A phenylalanine on a strand of the target, a copper homeostasis lipoprotein from Chitinophaga, offers its ring to several side chains of the starting 64-residue minibinder. Around it, the site mixes nonpolar surface with charged and polar loops.

Target sequence: MKYLTLVTALLFLLTTACNQAPKQQSTADSTITAGGTTEGQWVTYTGTLPCADCGGILTKLSINETETDGNRRFKLTETYQATKNGDQDFNSEGAYTIIKGSASDPNAEVIVLNPDKDKNLQRYFQKVSADELRMLDGEQKIIQSNLNYTLKKQ

Starting binder: QDEDDYFYDFNFDENRPDYLNLLWLQYQYVQRYFLQNGGSEEALERIRKRYEEKKKRYKEKQAQ

Modelled complex:
């Protein structure tokens, strides 16, 4: 009977509803072994390149933008649209490098896909702005054409 | 198992300023299509030679 006083006493502490202190198990940041450059940011550029014997080449080039040359990777998807065999998809991936200078512009920044492979596997894209790549020909010259040879950032 | 030779019959106007690039892109398509579909090594070599011949002819014409 006089016992009920404990009930009134306090249940103030029911604010424990927040007690679940969130977890927090902060991850072990002291063990962060992120090599710093493993976090390259993947960026995708898309466009439809010309095709004389098909509807176009839907091109998606994804690159991880990183300062570490050894970690520069690309993924490339090319869809040759409306060929006589229907749409044809090709996927490739590999390393890329960046060189300064092209045959058309000594100050150009040129992305070279597959720099260590046969030249027939290499592709060249000039970075013309933060949001735009321009395909270059096999001699790294600007392709003179009324057709579109650019990829835009997604 | 395909009609290998006419996949590289790329007969568009050789006077186009972007002819070499269009020829190269078509060659890349044909090469990869054959590799994916079991094209013979002999067919791939004929396609490569045809591409190189068209490229050489165009460059000789442009040297005029």
């Amino acid at each position: 009977m006089k016992y009920l006083t404990l009930v009134t006493a306090l249940l103030f502490l029911l604010t424990t509803a927040c007690n679940q202190a969130p977890k927090q198990q902060s991850t072990a940041d002291s063990t962060i072994t992120a090599g710093g450059t493993t976090e390259g940011q993947w960026v995708t550029y898309t466009g439809t390149l010309p095709c004389a014997d098909c509807g176009g080449i839907l091109t998606k080039l994804s690159i991880n933008e990183t300062e570490t040359d050894g970690n520069r990777r690309f993924k490339l998807t090319e869809t040759y649209q409306a060929t006589k065999n229907g749409d044809q998809d090709f996927n490739s991936e590999g390393a890329y490098t960046i060189i300064k200078g092209s045959a058309s512009d000594p100050n150009a920044e040129v992305i070279v896909l597959n720099p260590d492979k046969d030249k027939n596997l290499q592709r060249y894209f000039q970075k013309v702005s933060a949001d735009e790549l321009r395909m270059l020909d096999g001699e790294q010259k600007i392709i003179q054409s009324n057709l579109n040879y650019t990829l835009k950032k997604q | 198992q395909d009609e290998d030779d006419y996949f590289y019959d790329f007969n568009f106007d050789e006077n186009r300023p972007d002819y070499l690039n269009l020829l190269w892109l078509q060659y890349q398509y044909v090469q990869r299509y054959f590799l994916q579909n079991g094209g013979s090594e002999e067919a791939l070599e004929r396609i490569r030679k045809r591409y190189e011949e068209k490229k050489k002819r165009y460059k000789e014409k442009q040297a005029q």

That phenylalanine is the target's Phe90, and the binder meets it with Tyr29, Arg32 and Gln36 of its second helix. Earlier in the same helix, Leu22 and Leu25 cover a nonpolar patch formed by the target's Pro50, Ala52, Ile57 and Met135. All structures and outcomes described here are computational predictions, and none has been measured. Each candidate is compared with the parent sequence, meaning the best design up to that point.

## Position 26

Changing Gln26 to Lys, in the binder's second helix, is predicted to be beneficial. Glutamine only grazes the target's Cys51 and Asp53, whereas lysine forms a salt bridge with Asp53. Pairing this loop carboxylate with a positive charge is the likely source of the gain, although the binder's Tyr6 also comes to rest against the target's Lys84. Lys26 is carried forward.

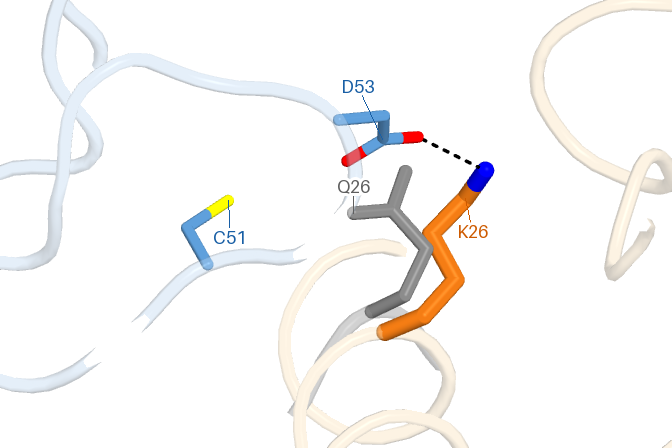
Gln26 to Lys beside the target's Cys51 and Asp53, with the old side chain in gray, the new one in orange and target residues in blue. Here and below, any dashes link polar atoms that lie close in one sampled model; the description keeps to bonds found in a majority of the models.

## Position 18

Asp18 to Ser, in the loop before the second helix, is predicted to be deleterious. The binder's aspartate hydrogen bonds to the target's Ser145 and Tyr149. Serine keeps the bond to Tyr149 but loses Ser145, probably because one short hydroxyl cannot span partners that a carboxylate can. Asp18 stays.

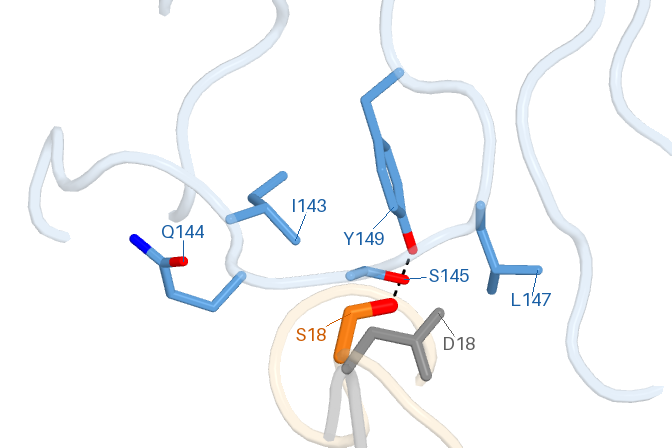
Asp18 to Ser, with the target's Ser145, Tyr149 and neighboring residues.

## Position 6

In the first helix, Tyr6 to Arg is predicted to be harmful. Tyrosine lies against the target's Lys84, while arginine finds no lasting partner. An aromatic ring can shelter the aliphatic stem of a lysine, whereas a second positive charge would tend to move away from it. The parent sequence stands.

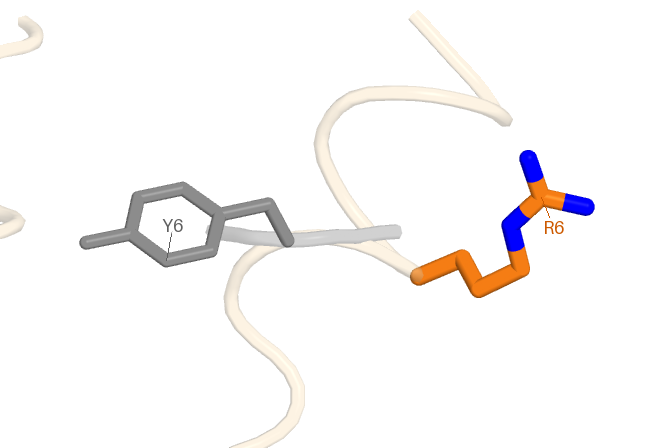
Tyr6 to Arg, with the old binder laid onto the new pose and no target residue near enough to draw.

## Positions 3 and 26

This candidate combines Glu3 to Asp with Lys26 to Phe and is predicted to be deleterious. Neither residue at position 3, in the first helix, holds a steady contact with the target. Phe26 lies against the target's Ala52 and Asp53 but gives up the salt bridge. The binder's Asp9 replaces Tyr6 as the partner of the target's Lys84, forming a salt bridge there while coming close to the like charge of Asp53. The lost lysine is the more plausible cause, though the changes are not separated, and neither is kept.

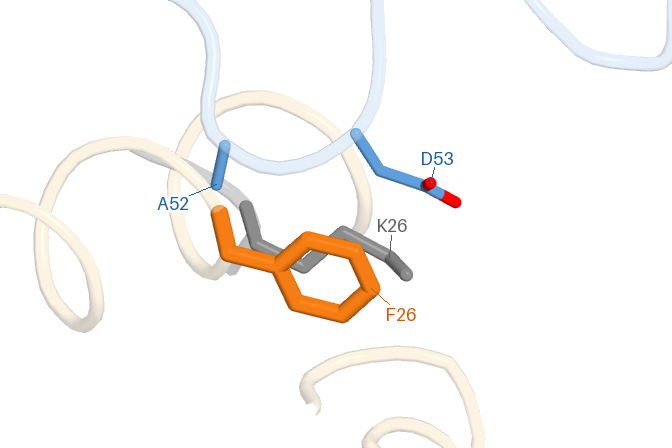
Lys26 to Phe beside the target's Ala52 and Asp53.

## Position 26

A strongly deleterious effect is predicted for Lys26 to Tyr. Like phenylalanine, tyrosine exchanges the salt bridge for contact with the target's Ala52 and Asp53, and the binder's Asp9 and Tyr6 shift in the same way. Its Leu22 also loses touch with Ala52. Aromatic surface appears to be a poor substitute for charge here, so Lys26 remains.

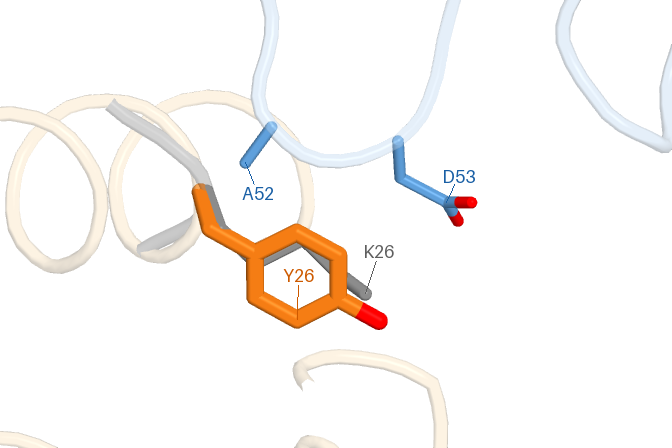
Lys26 to Tyr beside the target's Ala52 and Asp53.

## Position 24

Trp24 to Arg, in the second helix, is predicted to be helpful. Tryptophan simply rests on the target's Gly138. Arginine preserves that contact and adds hydrogen bonds to the backbone of the target's Lys119 and Gln122, while the binder's Tyr51 gains contact with the target's Asn120. A long side chain tipped with hydrogen bond donors seems well matched to these backbone carbonyls. Arg24 joins the parent sequence.

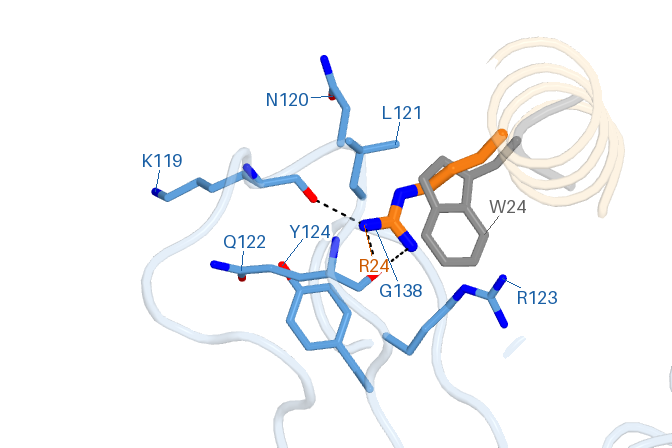
Trp24 to Arg, with the target's Lys119, Gln122, Gly138 and surrounding residues.

## Positions 21 and 24

Together, Asn21 to Tyr and Arg24 to Tyr, both in the second helix, are predicted to be very harmful. Asn21 contacts the target's Ile143 and hydrogen bonds to Tyr149; Tyr21 touches both, reaches Met135 and bonds to the backbone of Pro50. Tyr24 keeps the backbone bond to the target's Gln122 and meets Asn120, but loses Lys119 and Gly138. The binder's Asp18 also loses its bond to Ser145. The added bulk may disturb the polar contacts, but neither change can be blamed alone. Both are discarded.

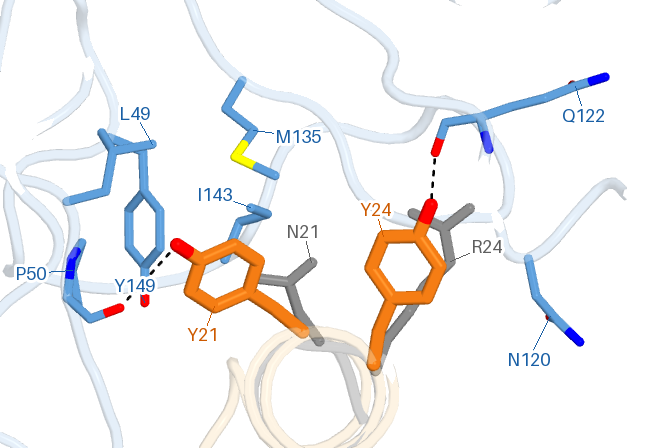
Asn21 to Tyr and Arg24 to Tyr among target residues including Pro50, Asn120, Gln122, Met135 and Tyr149.

## Positions 29 and 59

Tyr29 to Gly with Lys59 to His is predicted to be deleterious. In the second helix, Tyr29 nestles among the target's Tyr80, Thr83, Gln88 and Phe90, while glycine makes only faint contact with the two rings and is also a poor helix former. In the third helix, histidine loses the salt bridge that Lys59 makes with the target's Glu139. Either loss could account for the result, and the parent sequence is retained.

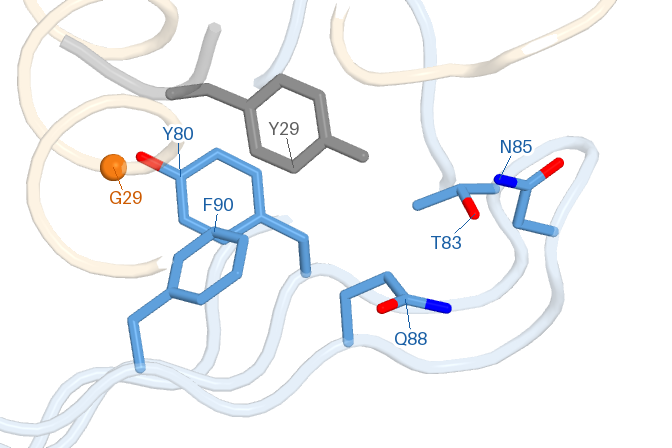
Tyr29 to Gly, with the target's Tyr80, Thr83, Asn85, Gln88 and Phe90.

## Positions 17 and 26

The pairing of Pro17 to Leu and Lys26 to Asp is predicted to be harmful. At loop position 17, leucine contacts the target's Gln144 just as proline does. At position 26, the salt bridge gives way to a negative charge close to the target's Asp53, and the binder's Tyr51 and Glu52 also lose hold of the target's Asn120. Repulsion fits the other results at position 26, though removing the proline may contribute. Neither change is adopted.

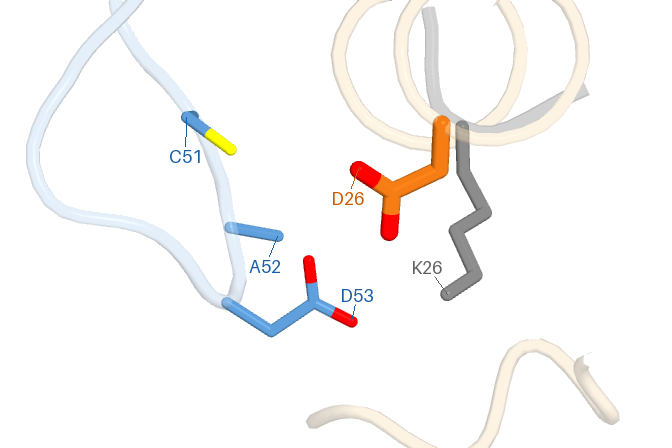
Lys26 to Asp beside the target's Cys51, Ala52 and Asp53.

## Position 32

For Arg32 to Ala, in the second helix, the effect is predicted to be deleterious. Arginine lies across the target's Phe90 and forms a salt bridge with Glu78, although it sits near the like charge of Arg123. Alanine removes that repulsion but loses Glu78 and scarcely reaches Phe90. The binder's Tyr29 and Tyr33 also lose contact with the target's Thr83 and Asn85, respectively. The position seems to need reach, and Arg32 stays.

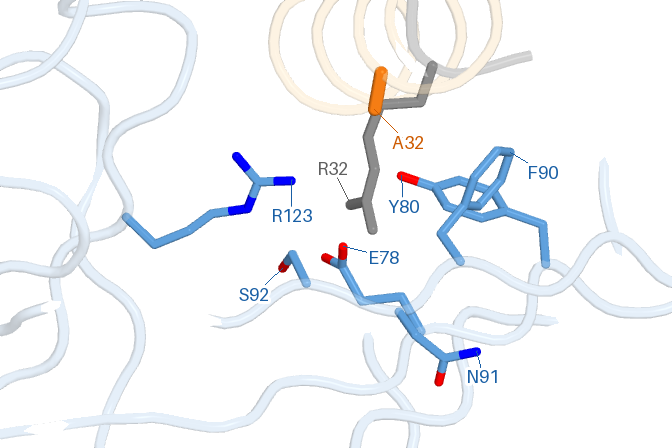
Arg32 to Ala, with the target's Glu78, Phe90, Arg123 and their neighbors.

## Positions 22 and 32

Leu22 to Ile combined with Arg32 to Gln is predicted to be beneficial. In the second helix, Ile22 touches the target's Pro50 as well as Ala52, the partner of leucine in the parent sequence. Gln32 remains against the target's Phe90 and hydrogen bonds to Glu78 without placing a positive charge near Arg123. Closer nonpolar fit and relief of repulsion are both plausible, and their shares are unknown. Both changes are carried forward.

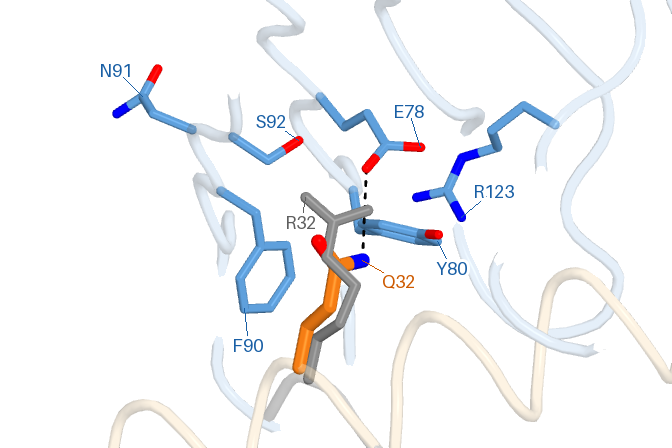
Arg32 to Gln, with the target's Glu78, Phe90, Arg123 and their neighbors.

## Positions 16 and 25

Arg16 to Gln together with Leu25 to Ile is predicted to be severely deleterious. In the parent sequence, the loop residue Arg16 hydrogen bonds to the target's Ser145 and Asn146 and lies against Leu147, while Leu25 of the second helix covers Ile57 and Met135. The candidate cannot be placed reliably on the target, so its contacts offer no explanation. Isoleucine branches nearer the backbone and might fit this patch badly, but that is conjecture. Both changes are dropped.

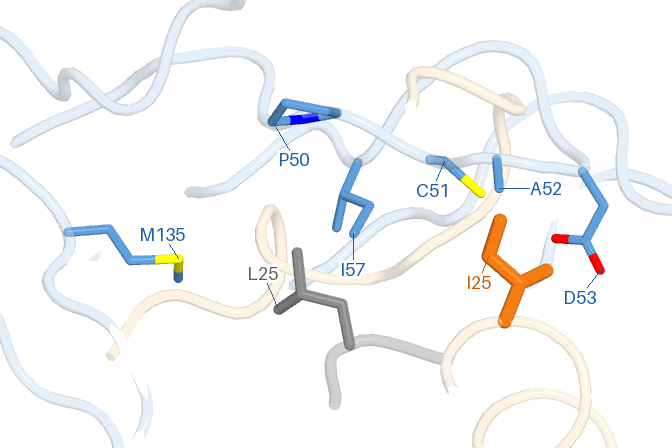
Leu25 to Ile, laid onto the earlier design's pose, with target residues including Ile57 and Met135.

## Position 26

Lys26 to His is predicted to be strongly harmful. Lysine both lies along the target's Asp53 and pairs with its charge, whereas histidine only brushes it. Histidine is shorter and mostly uncharged at neutral pH, which probably explains why it cannot stand in for lysine. Lys26 is kept.

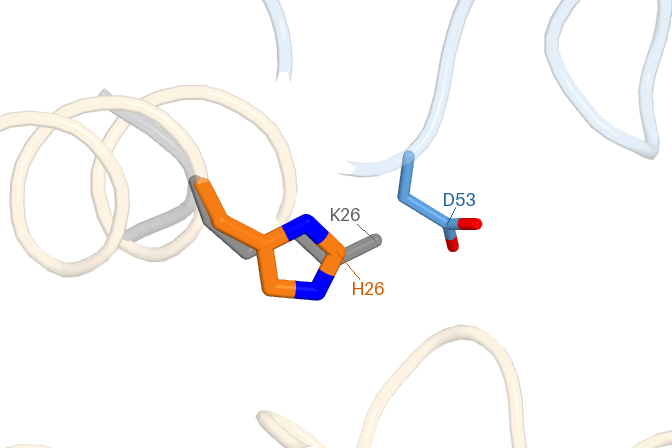
Lys26 to His beside the target's Asp53.

## Position 48

In the third helix, Arg48 to Tyr is predicted to be neutral. Arginine makes glancing contact with the target's Asp118, and tyrosine makes equally faint contact with Asn120. The position appears too peripheral for this exchange to matter, and the parent sequence keeps Arg48.

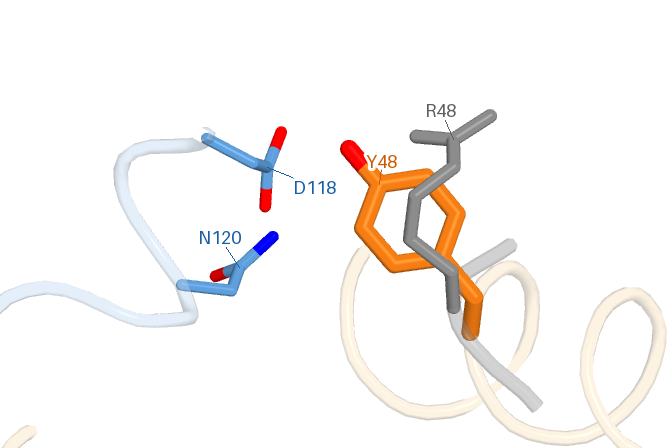
Arg48 to Tyr near the target's Asp118 and Asn120.

## Position 22

Changing Ile22 to Tyr is predicted to be deleterious. Both side chains sit against the target's Pro50 and Ala52, so the contacts do not explain the difference. A compact aliphatic group may simply suit these small residues better than a large ring. Ile22 remains.

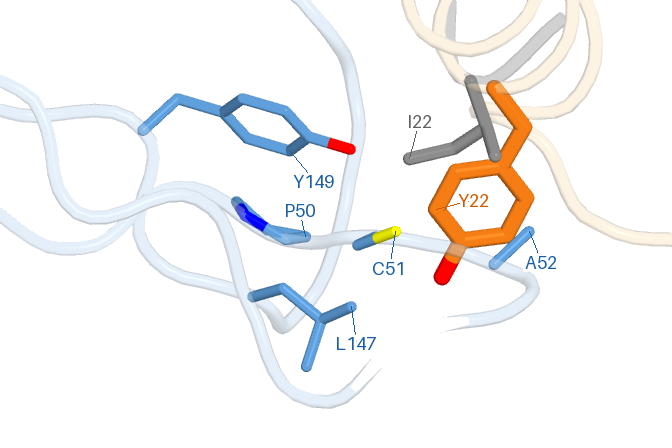
Ile22 to Tyr, with the target's Pro50, Ala52 and nearby residues.

## Position 32

A harmful effect is predicted for Gln32 to Asn. Asparagine, shorter by one methylene, still touches the target's Phe90 but loses the hydrogen bond to Glu78. The binder's Gln28, Tyr29 and Tyr33 also lose contacts, with the target's Gln122, Thr83 and Gln88 respectively. As with alanine, insufficient reach is the likely problem, and Gln32 is retained.

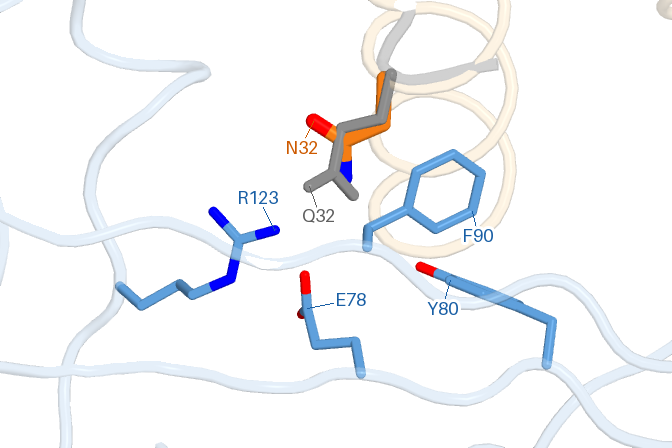
Gln32 to Asn, with the target's Glu78, Tyr80, Phe90 and Arg123.

## Position 16

Arg16 to Lys is predicted to be harmless, though it brings no gain. Lysine keeps none of arginine's contacts with the target's Ser145, Asn146 and Leu147, so these appear dispensable. This casts suspicion on Leu25 to Ile in the earlier paired candidate, but does not settle the matter, since lysine retains a charge that glutamine lacks. Arg16 stays.

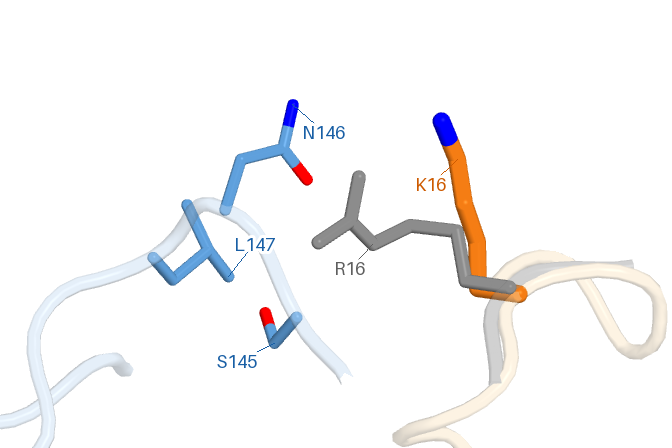
Arg16 to Lys near the target's Ser145, Asn146 and Leu147.

## The resulting design

The best design carries Leu22 to Ile, Trp24 to Arg, Gln26 to Lys and Arg32 to Gln, all in the second helix. Their combination is predicted to be strongly beneficial relative to the start, and the interface is modelled with confidence.

Final binder: QDEDDYFYDFNFDENRPDYLNILRLKYQYVQQYFLQNGGSEEALERIRKRYEEKKKRYKEKQAQ

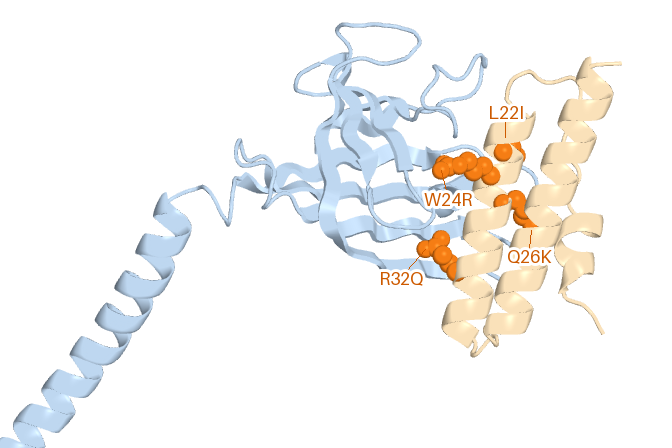
The final complex, with the target in pale blue, the binder in pale orange and side chains that differ from the start as orange spheres.

The predictions favor a binder whose second helix combines nonpolar contact with polar side chains long enough to reach their partners. They favor lysine at position 26 for the target's Asp53, arginine at 24 for the backbone of Lys119 and Gln122, and glutamine at 32 to cover Phe90 and bond to Glu78. Position 22 suits a compact aliphatic residue against Pro50 and Ala52. Leu25, over Ile57 and Met135, and Tyr29, beside Tyr80 and Phe90, seem worth preserving, although each was altered only alongside another change.

Outside that helix, the predictions favor Asp18 for the target's Ser145 and Tyr149, and Tyr6 for its Lys84, while positions 16 and 48 tolerate the single changes tried. They argue against aromatic, acidic or histidine side chains at 26, tyrosine at 22 or at 21 and 24 together, and shortened side chains at 18 and 32.